# Mutational analysis of a minibinder against a TRAM domain-containing protein

The target was a TRAM domain-containing protein from a viral metagenome.

Target sequence: MKGDRIQVRAIRGKEGSIVSRLPDGKIVLFSKIDPLSANIKINDVVEGEIMYDTSKYIVLKPNTIISTTEPILLEGQLHLDADGSAFVNIEENSINEYRGAIEDGKKVRVEI

Starting binder sequence: STFEVKLGKNYTVHPIEGEDGKVTVEAPPENATFDFPDEPNAAEIIDKVEAMSPEEGEAYLKALDAADQ

Predicted complex (target, then binder):
Amino acid sequence: MKGDRIQVRAIRGKEGSIVSRLPDGKIVLFSKIDPLSANIKINDVVEGEIMYDTSKYIVLKPNTIISTTEPILLEGQLHLDADGSAFVNIEENSINEYRGAIEDGKKVRVEI
Amino acid sequence: STFEVKLGKNYTVHPIEGEDGKVTVEAPPENATFDFPDEPNAAEIIDKVEAMSPEEGEAYLKALDAADQ
Repeated sequence: MKGDRIQVRAIRGKEGSIVSRLPDGKIVLFSKIDPLSANIKINDVVEGEIMYDTSKYIVLKPNTIISTTEPILLEGQLHLDADGSAFVNIEENSINEYRGAIEDGKKVRVEI
Repeated sequence: STFEVKLGKNYTVHPIEGEDGKVTVEAPPENATFDFPDEPNAAEIIDKVEAMSPEEGEAYLKALDAADQ
């Protein structure tokens, strides 16, 4: 809701853009009006204020960037495909910071 | 439900004792990448929205919502 403060995890989107997603699948765009947005790095936690809130988009004004040095930890079944690429199948609920990146009923490729 | 996570080149795999084929994977936090089908170009969208007045920017975002129907 416009004016609310929320926390989101920055992820890499299309063409190397930095975005986030809410659990309902809305795309979070970071406002560039405040130069703080230039400091956001992938995997940072960004606390900000909602400037625009539409059915598919949120524009967030960054207020605080919380950098994380904690490694990504995944638990799941390891698989190799035919070309030797390695994958881990994980449960949807095992990593909260990626929950907003999973679209309903669709396979999302995540690379770490 | 489960989803597949592709592993790059900088990860470490730790087998979980007693659970065949199950592992813990550790990777640097900056490695995470998400490929969403049909994702719009976020950089283009935010640049356009912020070149407009607040009323025009909100209308633009609402028009993008409608175009996905």

All structures and outcomes were computed, and none was tested experimentally.

## Variant 1

The binder mutations were I to L at position 16, F to Y at position 36, I to H at position 46 and L to P at position 61. This set was predicted to underperform the reference, initially the starting design. No reliable pose emerged. Binder L61 had packed against target Y52, T54 and Y57, and proline may have disrupted its helix.

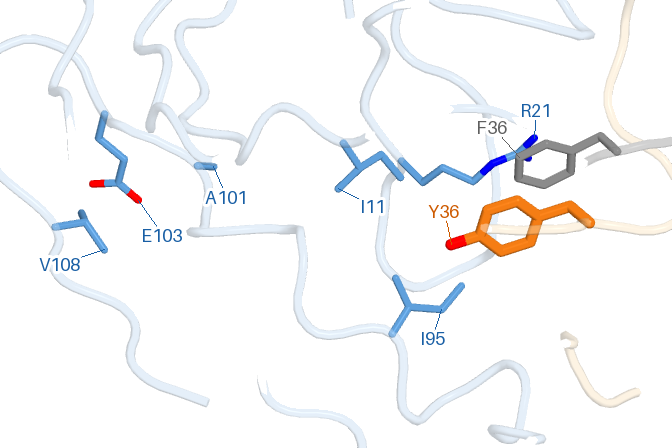
F to Y at position 36 near target I11, R21 and A101, with the old side chain gray, the new one orange and target residues blue. Only one of the repeated predictions is pictured each time, with dashes for its possible hydrogen bonds; only those that persist from model to model count as bonds in the text.

## Variant 2

What S to D at position 1, L to I at position 7, V to Y at position 49 and L to H at position 61 did to predicted binding was reduce it. The complex could not be placed confidently. Binder V49 and L61 had both touched target Y52, where larger or more polar replacements may have fitted poorly.

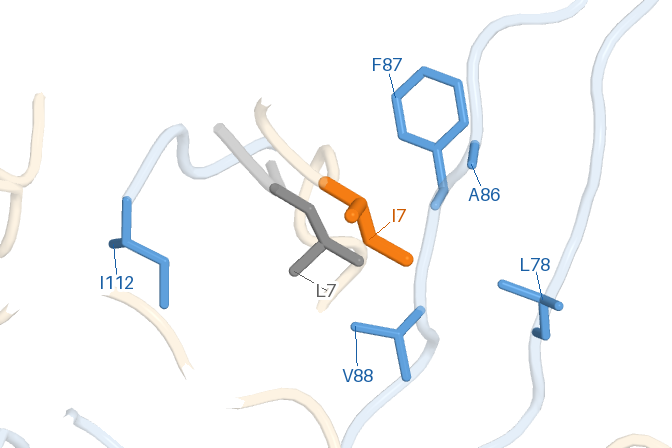
L to I at position 7, near target A86, F87 and V88.

## Variant 3

The predicted consequence of K to L at position 6, G to Q at position 21, D to Y at position 47 and D to Y at position 65 was greatly weakened binding. The pose was uncertain. The tyrosines replaced carboxylates that had formed a salt bridge with target K32 (binder D47) and hydrogen bonds with target T54, S55 and K56 (binder D65).

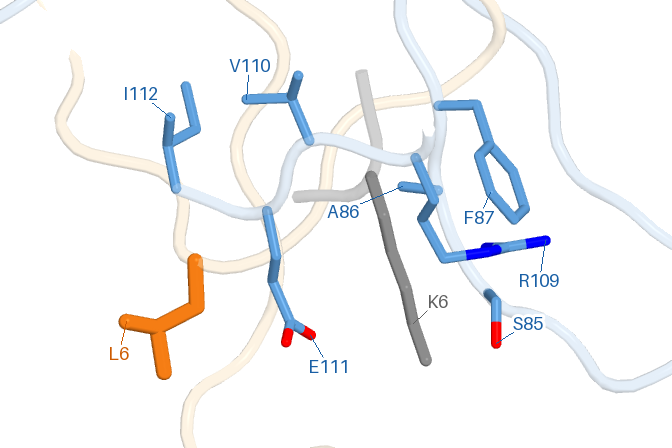
K to L at position 6, laid onto the earlier pose near target F87.

## Variant 4

The predicted effect of G to H at position 8, K to N at position 22 and P to R at position 54 was neither stronger nor weaker binding. All three sites had been peripheral. Binder N22 now touched target G76, while binder R54 hydrogen-bonded to the target M51 backbone but approached the like-charged target K2, perhaps cancelling the gain. The reference was retained.

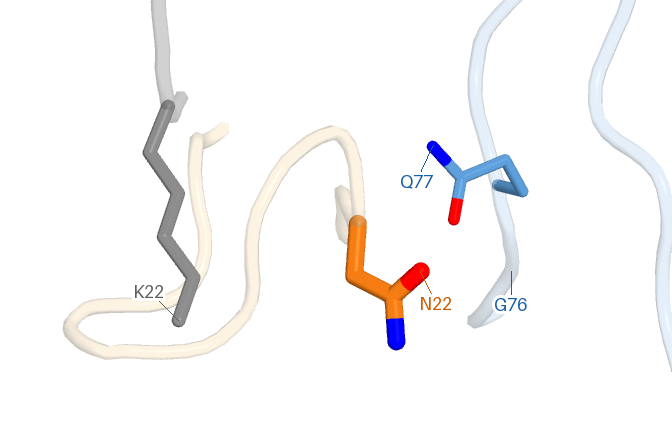
K to N at position 22 near target G76 and Q77, with the old binder laid onto the new pose.

## Variant 5

The mutant with A to S at position 32, A to M at position 42 and E to D at position 58 was expected to bind less avidly than the reference. It had no dependable pose. Methionine may have crowded target S17, V19 and L29, which binder A42 had only grazed.

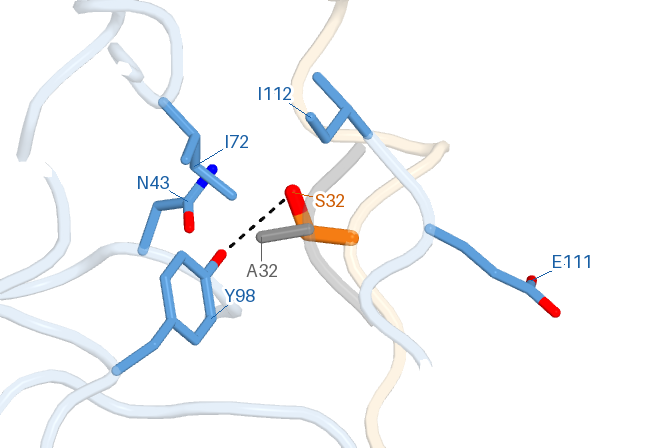
A to S at position 32, near target N43, E111 and I112.

## Variant 6

The set V to F at position 5, I to R at position 16, A to V at position 27 and D to W at position 68 roughly matched the reference in prediction and was not kept. Binder R16 gained a salt bridge with target E75, and binder W68 traded one with target K56 for wider packing. Binder F5, however, lost the backbone bond to target V88.

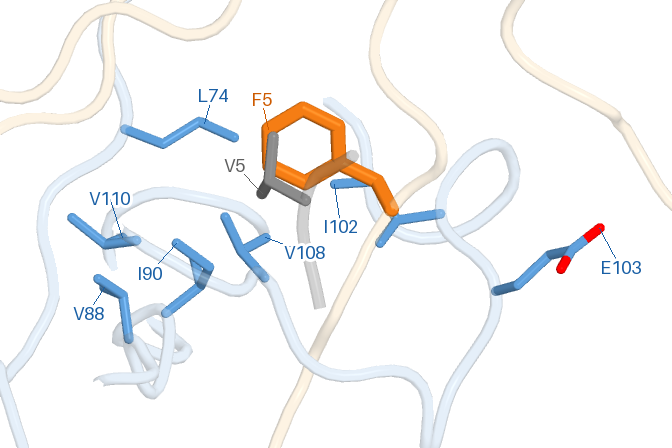
V to F at position 5, near target L74, I90 and I102.

## Variant 7

What V to P at position 5, F to W at position 36 and I to A at position 45 did to modelled binding was reduce it sharply. No pose was trustworthy. Proline lacks an amide hydrogen and plausibly broke strand pairing with target V88, while alanine shortened a side chain that had reached target L29 and Y57.

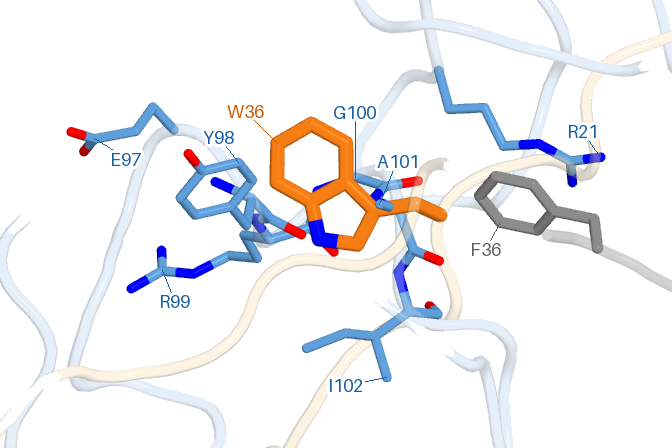
F to W at position 36, laid onto the earlier pose near target R21 and A101.

## Variant 8

The computed consequence of G to T at position 21, A to V at position 27 and E to D at position 50 was strengthened binding. Binder V27 added packing against target I112, and the shorter binder D50 kept hydrogen bonds to target S31 and K32. Binder T21 lost backbone bonds to target Q77 and L78, so the contacts only partly explained the gain. This variant became the reference.

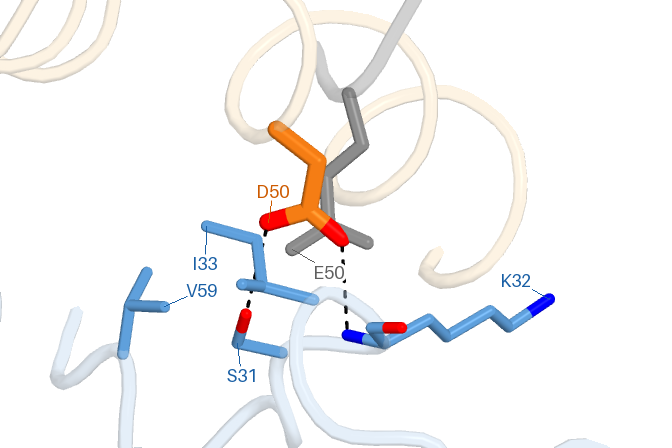
E to D at position 50, near target S31, K32 and I33.

## Variant 9

The expected effect of E to K at position 4, L to F at position 7, F to Y at position 36 and D to E at position 65 was stronger binding. Binder F7 extended its packing from target A86 and V88 to L74, L78 and F87, suggesting better filling of a hydrophobic patch. Binder E65 preserved the hydrogen bonds to target T54, S55 and K56. All four mutations entered the reference.

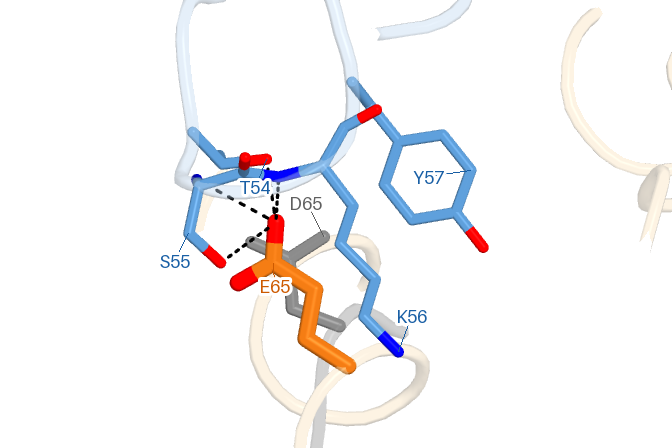
D to E at position 65, near target T54, S55, K56 and Y57.

## Variant 10

The mutant with K to F at position 4, Y to V at position 11, H to W at position 14 and I to K at position 16 was predicted to bind far less avidly. The pose shifted, and binder F4 touched target N89 instead of F87. Binder V11 lost the tyrosine's packing against target L78 and A86, perhaps through shorter reach.

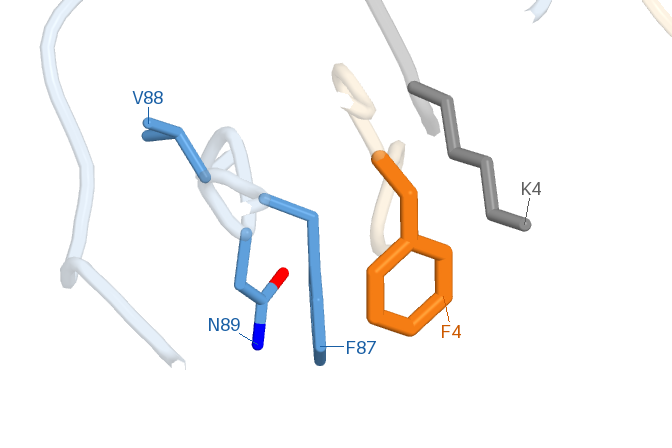
K to F at position 4, near target F87 and N89.

## Variant 11

The set T to A at position 2, G to S at position 8 and E to R at position 58 was computed to fall far below the reference. In a displaced pose, binder A2 no longer contacted target I90 and E91, and binder S8 lost the backbone bond to target A86. Glycine's flexibility may have helped that pairing.

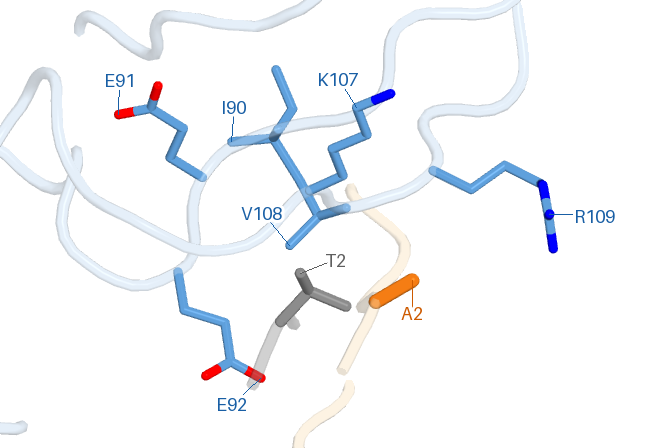
T to A at position 2, near target I90, E91 and E92.

## Variant 12

What K to M at position 4, V to S at position 5, F to W at position 7 and M to I at position 52 did to predicted binding was reduce it. The binder moved, its M4 and S5 lost steady contact, and its W7 left the hydrophobic patch for target E103. The first strand apparently tolerated this combination poorly.

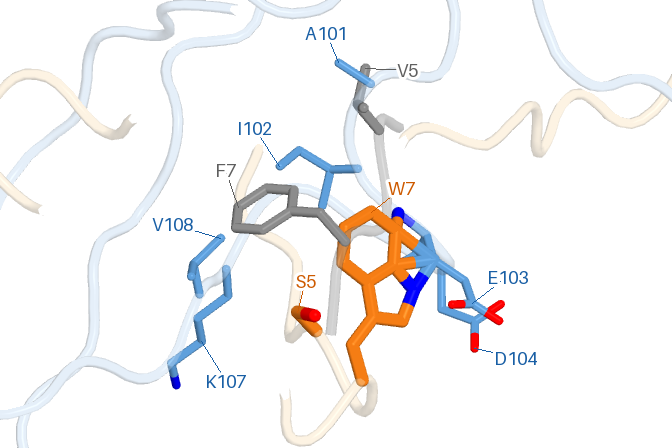
F to W at position 7 and V to S at position 5 near target I102 and E103, with the old binder laid onto the new pose.

## Variant 13

The modelled consequence of F to L at position 7, Y to F at position 11, T to G at position 21 and G to A at position 57 was weakened binding. Binder L7 no longer reached target L74 or L78, and binder F11 disengaged. Binder G21 restored backbone bonds to target Q77 and L78, apparently without compensating.

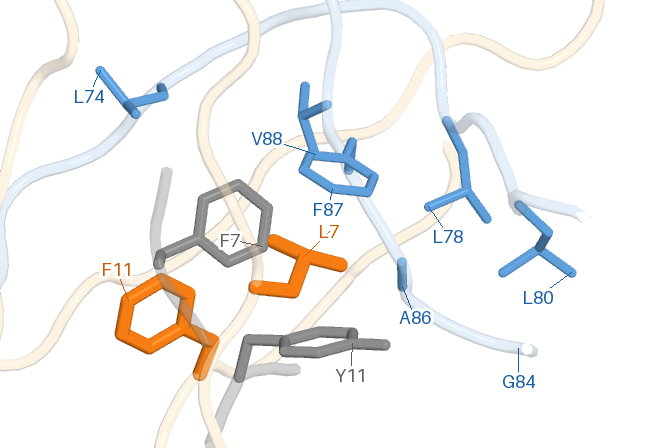
F to L at position 7 and Y to F at position 11, near target L74, L78 and A86.

## Variant 14

The predicted effect of F to I at position 7, F to L at position 34 and L to F at position 61 was much weaker binding. The pose changed, and binder I7 also missed target L74 and L78. Binder L34 lost packing against target I11 and I72 and backbone bonds to target R12 and K14.

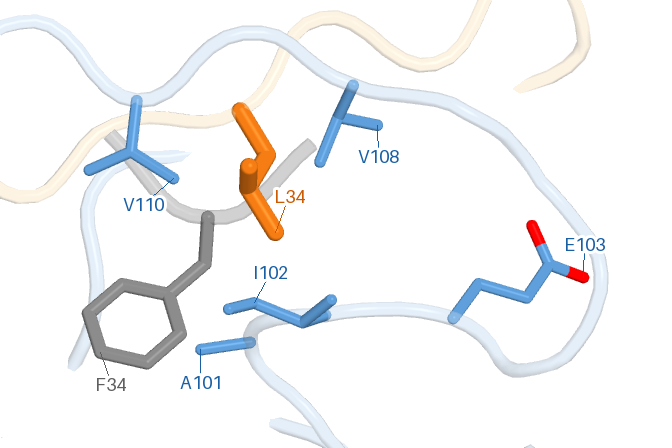
F to L at position 34 near target I102, V108 and V110, with the old binder laid onto the new pose.

## Variant 15

The mutant with F to L at position 7, K to P at position 9 and I to A at position 46 was expected to bind less avidly. Binder L7 again covered less surface, and binder P9 lost target G84. Binder A46 merely brushed target F30, whereas isoleucine had spanned target L29 to K32 and V59.

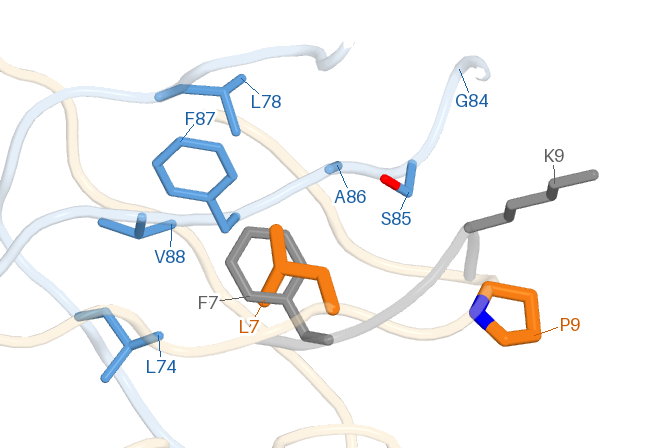
F to L at position 7 and K to P at position 9, near target G84, A86 and V88.

## Variant 16

The set T to Y at position 12, D to R at position 20, E to A at position 65 and D to Y at position 68 was predicted to underperform the reference greatly. The pose shifted, and binder R20 gained a hydrogen bond to target Q77. Binder A65 lost the bonds to target T54, S55 and K56, which, with variant 3, suggested a need for a carboxylate.

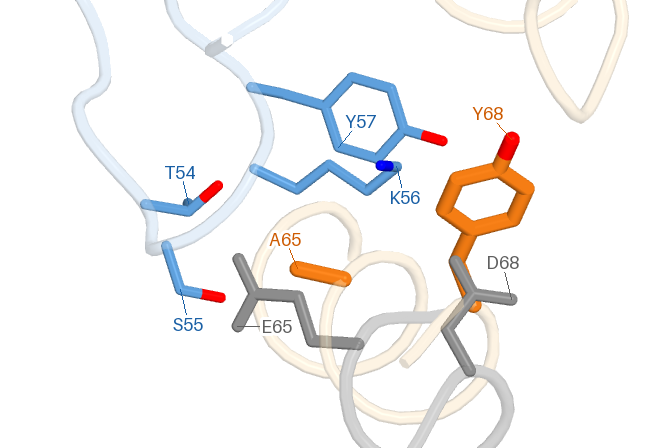
E to A at position 65 and D to Y at position 68, near target T54, S55, K56 and Y57.

## Variant 17

What K to F at position 22, N to T at position 31 and L to S at position 64 did to computed binding was reduce it. Binder F22 touched target Y98 instead of E75 and G76. Binder S64 replaced packing against target Y57 with a hydrogen bond, possibly a poor exchange beside an aromatic ring.

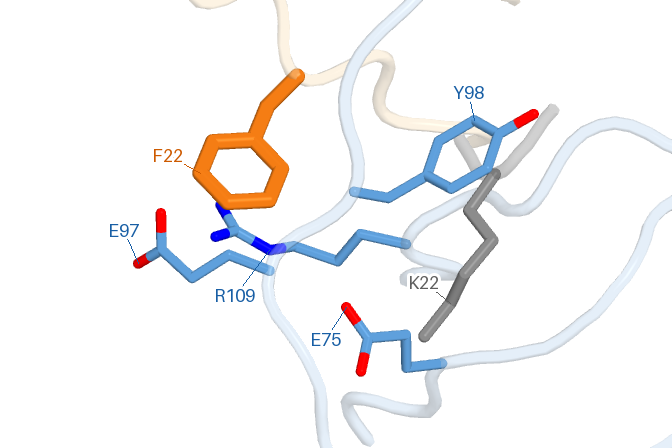
K to F at position 22 near target E75 and Y98, with the old binder laid onto the new pose.

## Variant 18

The predicted consequence of E to D at position 26, F to L at position 34 and D to R at position 68 was greatly weakened binding. Binder D26 lay near target E111, where like charges probably repelled. Binder L34 retained target I11 and R12 but lost I72 and K14.

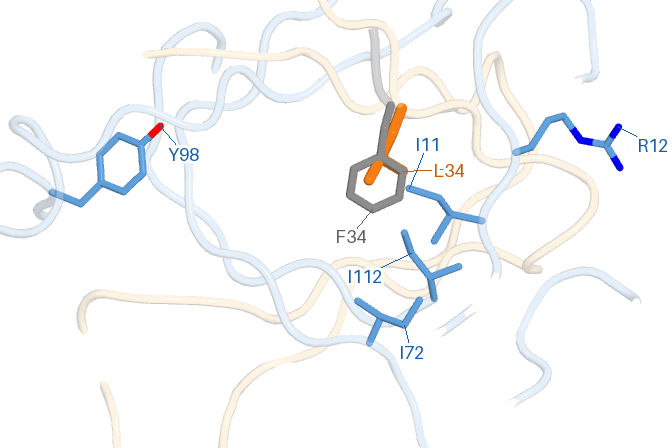
F to L at position 34, near target I11, R12 and I72.

## Variant 19

The expected effect of E to D at position 17, T to I at position 24, E to L at position 26 and N to A at position 31 was stronger binding. The binder's third strand changed partners, from around target L73 to R109 and E111. Binder I24 packed against both and binder L26 against target E111, plausibly along their aliphatic portions and without charge repulsion. This variant became the reference.

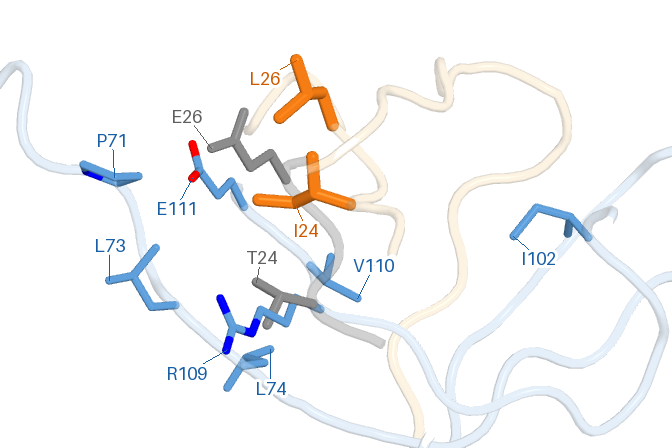
E to L at position 26 and T to I at position 24, near target L73, R109 and E111.

## Final design and target preferences

Variant 19, carrying the mutations of variants 8 and 9, was the best overall. It was predicted to bind far better than the starting design, through a confidently modelled interface.

Final binder sequence: STFKVKFGKNYTVHPIDGEDTKVIVLVPPEAATFDYPDEPNAAEIIDKVDAMSPEEGEAYLKALEAADQ

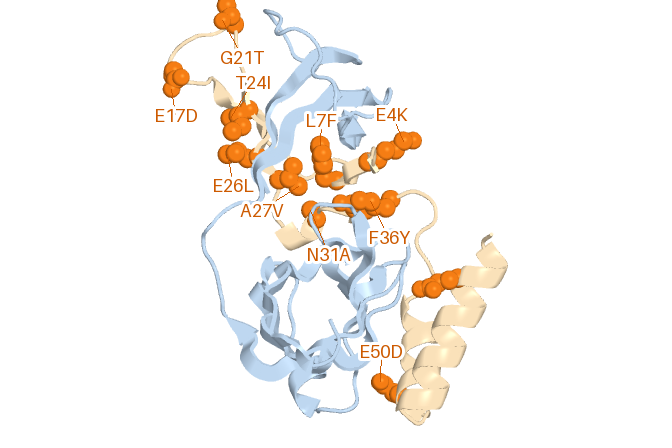
The whole final complex, with the target pale blue, the binder pale orange and side chains differing from the start as orange spheres.

Because mutations were always combined, individual preferences remained inferences. The predictions favored backbone pairing of binder strands with target A86 to I90, R109 to E111, and R12 to K14. They favored phenylalanine at binder position 7, against target A86 to V88, and at position 34, against target I11 and I112. Aliphatic residues suited binder positions 24, 26 and 27.

On the binder helices, the predictions favored I45, I46, L61 and L64 against the surface formed by target L29, Y52, Y57 and V59. They also favored carboxylates at binder position 50, beside target S31, and position 65, beside target T54 to K56.

Disfavored variants included those that shrank these hydrophobic side chains, removed the carboxylate at binder position 65, put proline into a contacting strand or helix, or placed an acid beside target E111.